Researcher: The target is a Co-chaperone DjlA N-terminal domain-containing protein from Flammeovirga: MNTLPKDLTILETFNFSADEKLSILRFSNMIAAADGKVHKGEITFMVDLIENLKLPISAPLEANNLSFDDVASTIKKMTINKKVLAFEIFKSMIESDNEVHEKEVKIFHKLRMMIDPKKNLNI

The starting binder is a nanobody: QVQLQQSGGGLVQAGGSLRLSCAASGRTDSIFLLGWFRQAPGKEREFVGGIIPLFGRITYADSVRGRFTISRDDAKATVYLQMNSLKPEDTAVYYCATTTNLRNYDSAEKMEIWGQGTQVTVSS

Backbone model:
Amino acid sequence: MNTLPKDLTILETFNFSADEKLSILRFSNMIAAADGKVHKGEITFMVDLIENLKLPISAPLEANNLSFDDVASTIKKMTINKKVLAFEIFKSMIESDNEVHEKEVKIFHKLRMMIDPKKNLNI
Amino acid sequence: QVQLQQSGGGLVQAGGSLRLSCAASGRTDSIFLLGWFRQAPGKEREFVGGIIPLFGRITYADSVRGRFTISRDDAKATVYLQMNSLKPEDTAVYYCATTTNLRNYDSAEKMEIWGQGTQVTVSS
């Protein structure tokens, strides 16, 4: 059970908009930044994510202008299948260095509660 | 095409300080990592520390953590390595380097563009 799709065809089928891609990238970087340390697995995951979303390598600089509320607003408007995939990406970021860090889990749950407060999506 | 021009360095007594500069020119909008490396005589280049602007992060090798500080001046496209509490073991040629391949930000073999190097000599 893969936590990040490697098949570019699957990503193209979902047809994420530019704003959706930047929001996914922004929140993934918020997870990476949560404990203040640089982990090599997170760097690798971020680069893979940029490539699979077909974004320029500079995209995180543009995405850095998005607030948590901006990200949440964009993800809230996504279709159910897009929301599920986005949260699988975020789970994969948390697990990217084979360790689960408390601050990363905390920011993940903060977003999850805003997007799916009634726990209907099983995310 | 990015070019990296280094400055600073020289001879200093143990316990002293030096600041190295690495100025980028050309296609600087493609710089998403700038790393500092050093090579002591007879040894391989080793990572000293780096700045990963993409994630807003600075990281250091354990041997220099707490003594060296990396900063940048975006207006000048310049990154600095402030070296404090220098030891004779810090004697080396120091290089700045960059790559678009962020997966191995601390690997000299993965750097694409290198500065010319600057000698730092710490006498006892």

How does it sit on the target?

Modeller: It has no reliable predicted placement. Every structure and binding outcome here comes from computation rather than experiment. Residues are numbered sequentially along each chain, not by an antibody scheme.

Researcher: Does swapping the binder's asparagine 101 to serine, in CDR3, reduce its affinity?

Modeller: Yes, it reduces predicted affinity, so the start remains the running best. Neither version settles into a dependable pose, leaving no contacts to explain why.

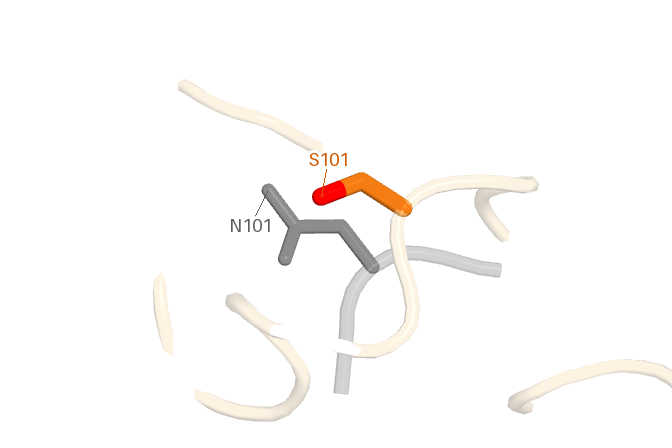
Asparagine 101 to serine, with the old side chain gray and the new orange; target residues, blue in close-ups, are too distant to appear. In every panel, a dashed line is a polar contact in that particular model; the text goes by what most predictions agree on, which may be fewer bonds.

Researcher: If we changed phenylalanine 32 to histidine in CDR1, still without defined contacts, would binding suffer?

Modeller: No, predicted binding would actually improve, and this becomes the running best. A credible pose emerges, with His32 against the target's Ile57. The smaller, more polar ring may fit that spot more comfortably.

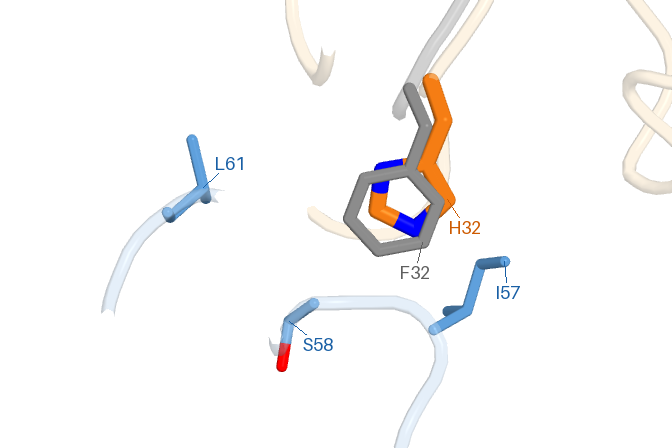
Phenylalanine 32 to histidine, with target Ile57, Ser58 and Leu61.

Researcher: In that pose, CDR3's Arg103 rests on target Thr44 and Val47 and forms salt bridges with Asp48 and Glu51. How do you rate arginine 103 to serine?

Modeller: Very harmful, the predictions say. The pose becomes uncertain again, probably because serine has neither the reach nor the positive charge to engage that acidic stretch of helix.

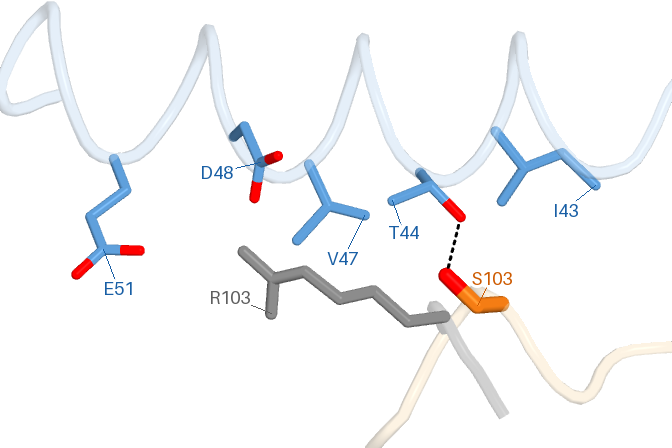
Arginine 103 to serine, with target Thr44, Val47, Asp48 and Glu51.

Researcher: CDR3's Tyr105 lies against target Lys40 and Ile43. Is binding preserved, improved or reduced following tyrosine 105 to threonine?

Modeller: Greatly reduced in the prediction, with no trustworthy placement left. Threonine keeps a hydroxyl but presumably cannot replace the ring's broad packing surface.

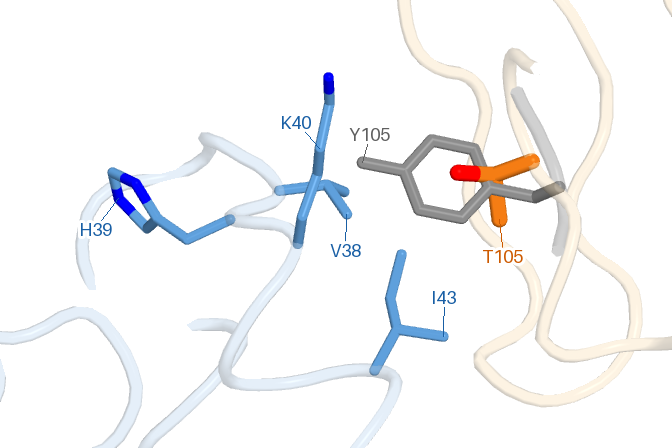
Tyrosine 105 to threonine, with target Val38, His39, Lys40 and Ile43.

Researcher: CDR2's Arg57 hydrogen-bonds to the target backbone at Ala32 and Lys37 and touches Val38. Tighter or looser binding after arginine 57 to leucine?

Modeller: Tighter, as modelled, so Leu57 joins His32 in the running best. It nestles against target Ala32, Ala33 and Val38, a nonpolar patch that seems to suit it. Binder Thr59 gains a hydrogen bond to the Val38 backbone and contact with Ile43, while Tyr105 bonds to the Lys40 backbone. Binder Phe55 and Arg103 let go of target Ile43 and Thr44, respectively.

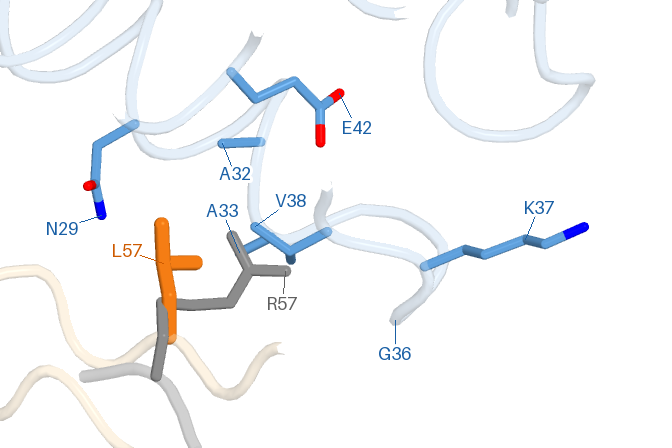
Arginine 57 to leucine, with target Ala32, Ala33, Lys37 and Val38.

Researcher: On that patch of alanines and valine, does swapping leucine 57 to glutamine reduce the binder's affinity?

Modeller: Yes, predicted affinity falls sharply, and the pose is no longer reliable. Glutamine is roughly leucine's size, which suggests its polar amide is the problem on this hydrophobic surface.

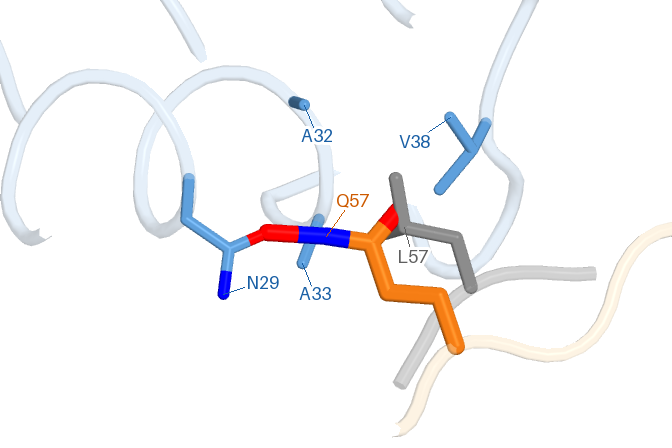
Leucine 57 to glutamine, with target Asn29, Ala32, Ala33 and Val38.

Researcher: Would binding suffer with leucine 57 to valine, against the same patch?

Modeller: Yes, it is expected to suffer. Valine keeps target Val38 but misses both alanines, and binder Thr59 loses target Ile43. The side chain is probably too short.

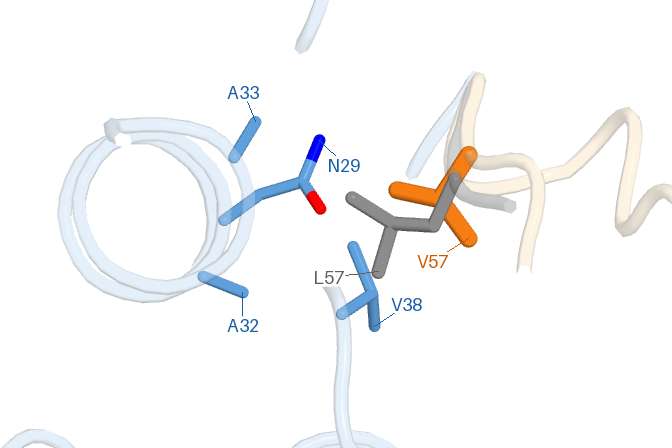
Leucine 57 to valine, with target Asn29, Ala32, Ala33 and Val38.

Researcher: Rate leucine 57 to isoleucine at that same binder position.

Modeller: Harmful, going by the prediction, so leucine stays. Isoleucine also reaches only target Val38, and binder Thr59 stops packing against that residue. Since the two are isomers, shape appears to matter: isoleucine, like valine, branches next to the backbone, while leucine carries its fork farther out.

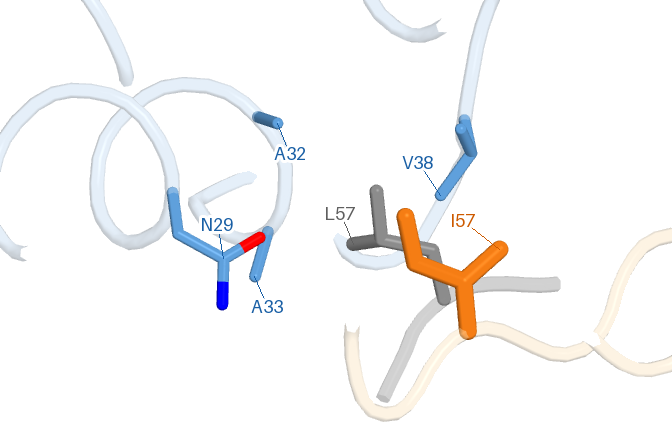
Leucine 57 to isoleucine, with target Asn29, Ala32, Ala33 and Val38.

Researcher: Binder Arg103 still touches target Val47 and pairs with Asp48 and Glu51. Is binding preserved, improved or reduced following arginine 103 to aspartate?

Modeller: Predicted binding is much reduced. Aspartate only hydrogen-bonds to target Thr44, and the pose shifts. Binder Asp62 pairs with target Lys37 and Tyr105 engages Val38, but binder His32, Thr59 and Leu102 lose target Ile57, Ile43 and Val47, respectively. As with serine, losing the salt bridges is the likely cost, perhaps compounded by repulsion between acids.

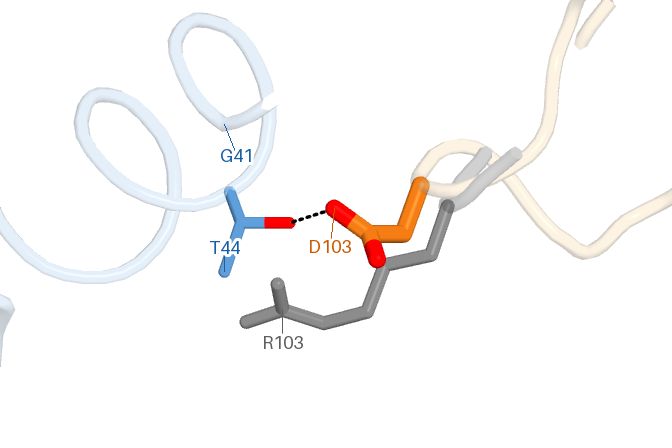
Arginine 103 to aspartate, with the old binder laid onto the new pose beside target Gly41 and Thr44.

Researcher: CDR3's Asp106 sits against target Lys40 in a salt bridge. Tighter or looser after aspartate 106 to asparagine?

Modeller: Looser, by computation. Asparagine only grazes Lys40, and binder Thr59 slips off target Ile43. With the shape nearly unchanged, the missing negative charge is the probable cause.

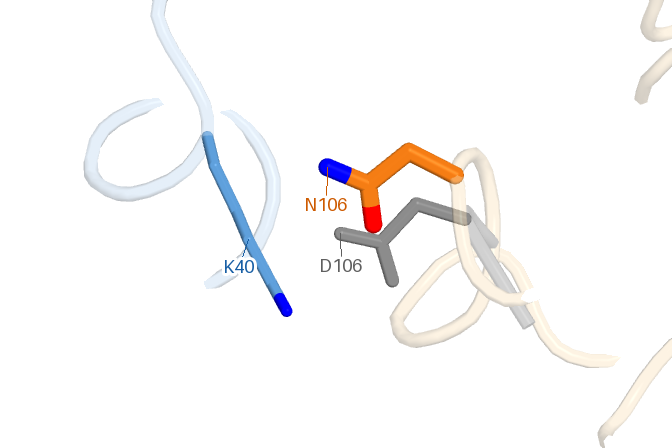
Aspartate 106 to asparagine, with target Lys40.

Researcher: CDR3's Lys110 makes no lasting contact with the target. Does lysine 110 to alanine reduce affinity?

Modeller: No, it raises predicted affinity substantially, and this variant becomes the running best. Alanine has no consistent target contact either, but binder Leu54 now meets target Ser58, while binder Phe55 and Leu102 both reach target Ile57. The effect looks indirect, perhaps through the loop's shape or charge, though the contacts don't establish how.

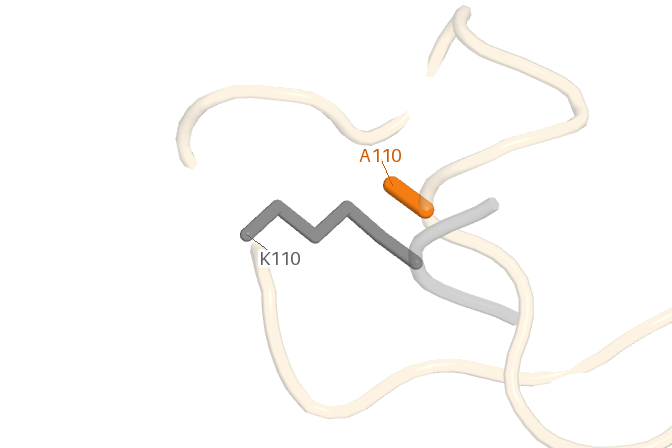
Lysine 110 to alanine, with no target residue near enough to show.

Researcher: Binder Tyr105 now bonds to the target's Lys40 backbone as well as covering Lys40 and Ile43. Would binding suffer with tyrosine 105 to serine?

Modeller: Yes, modelled binding would suffer badly. Serine scarcely reaches Ile43. Binder Thr59 loses its bond to target Val38, and the new contacts of binder Leu54 and Leu102 disappear. Together with threonine, this suggests that a small hydroxyl side chain cannot stand in for the ring.

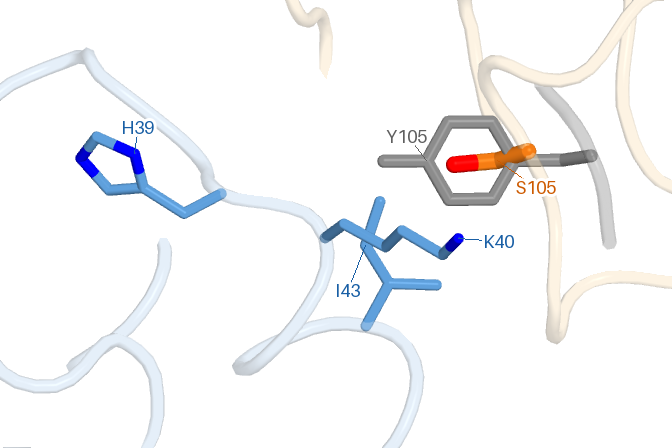
Tyrosine 105 to serine, with target His39, Lys40 and Ile43.

Researcher: Binder Leu57 still covers target Ala32, Ala33 and Val38. With Ala110 in place, how do you rate reverting leucine 57 to arginine?

Modeller: Strongly harmful to predicted binding. Arginine bonds to the target's Ala32 backbone, touches Ala33 and Val38, and even forms a salt bridge with Glu42. Binder Arg103 regains target Thr44, but Phe55 trades target Ile57 for Ile43, and Thr59 loses its Val38 bond and Ile43 contact. The long, charged side chain seems to unsettle its neighbours more than the salt bridge repays.

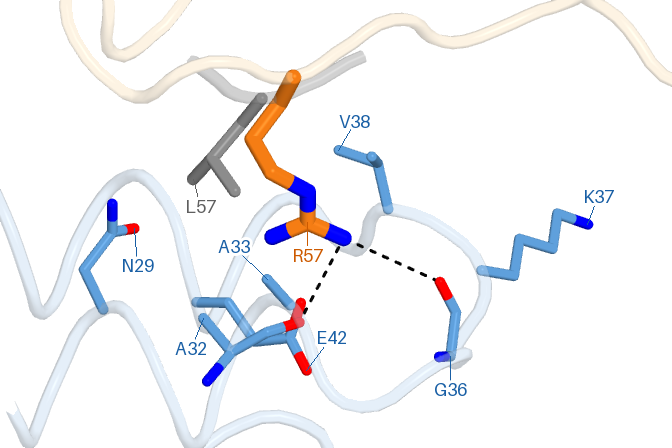
Leucine 57 to arginine, with target Ala32, Ala33, Val38 and Glu42.

Researcher: CDR2's Phe55 lies among target Met46, Val47, Ile50, Ile57 and Pro60, its backbone hydrogen-bonded to Asn29. Is binding preserved, improved or reduced following phenylalanine 55 to serine?

Modeller: Severely reduced, as computed, and the binder has no convincing pose. Small, polar serine would likely leave that hydrophobic pocket unfilled.

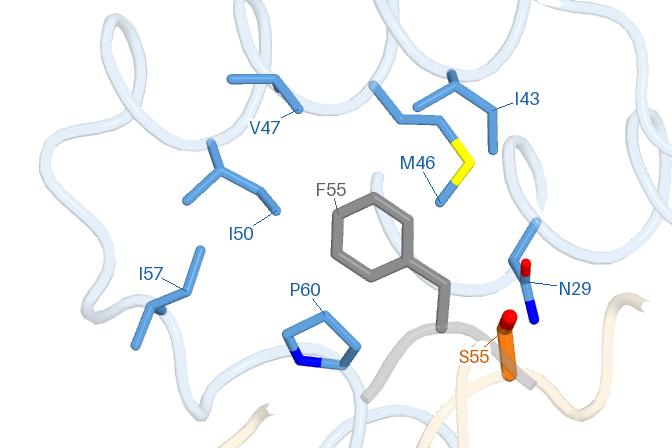
Phenylalanine 55 to serine, with target Asn29, Met46, Val47, Ile50, Ile57 and Pro60.

Researcher: Binder Asp106 remains paired with target Lys40. Tighter or looser after aspartate 106 to serine?

Modeller: Far looser in the prediction. Serine just brushes Lys40, and binder Phe55 and Leu102 both lose target Ile57. Like asparagine, it is neutral, which again points to the salt bridge.

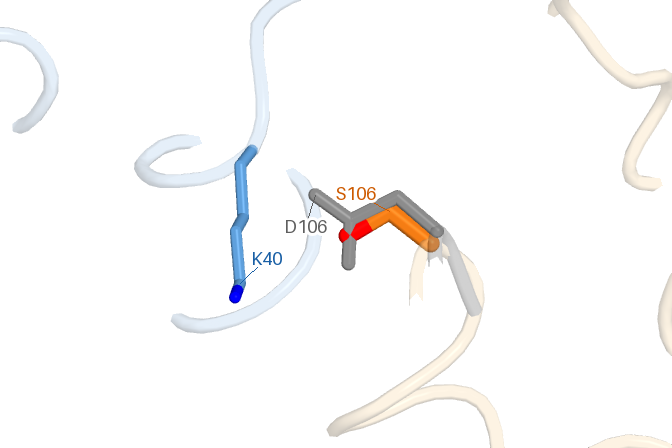
Aspartate 106 to serine, with target Lys40.

Researcher: Which design is best overall?

Modeller: The one combining phenylalanine 32 to histidine, arginine 57 to leucine and lysine 110 to alanine. It is predicted to bind far better than the start, with a confidently modelled interface.

Its sequence is: QVQLQQSGGGLVQAGGSLRLSCAASGRTDSIHLLGWFRQAPGKEREFVGGIIPLFGLITYADSVRGRFTISRDDAKATVYLQMNSLKPEDTAVYYCATTTNLRNYDSAEAMEIWGQGTQVTVSS

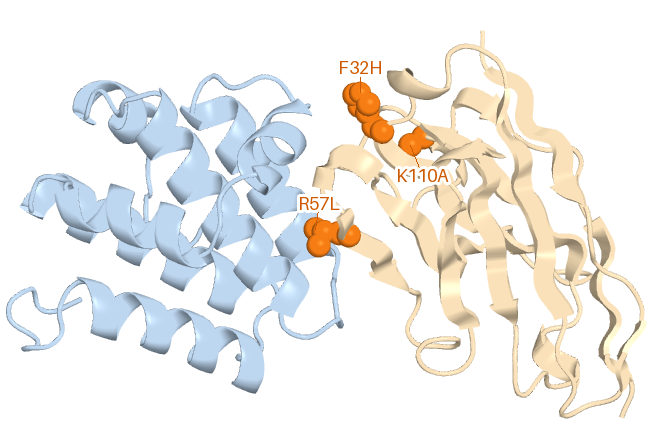
The final complex, with the target pale blue, the binder pale orange and the side chains that differ from the start as orange spheres.

Researcher: What does this target want from a binder?

Modeller: The predictions favor hydrophobic packing from CDR2, with Phe55 in the pocket around target Met46 and Ile50, and Leu57 across target Ala32, Ala33 and Val38. Binder Ile52, Leu54, Thr59 and Leu102 add contacts, though no variant tests them.

In CDR3, they favor positive Arg103 facing target Asp48 and Glu51, aromatic Tyr105 over target Lys40 and Ile43, and negative Asp106 beside that lysine. Histidine is preferred to phenylalanine at binder position 32, and alanine to lysine at 110, even without steady contact there.

They argue against shrinking the aromatic residues at 55 and 105, removing the charges at 103 and 106, or putting a polar, charged or beta-branched side chain at the binder's position 57.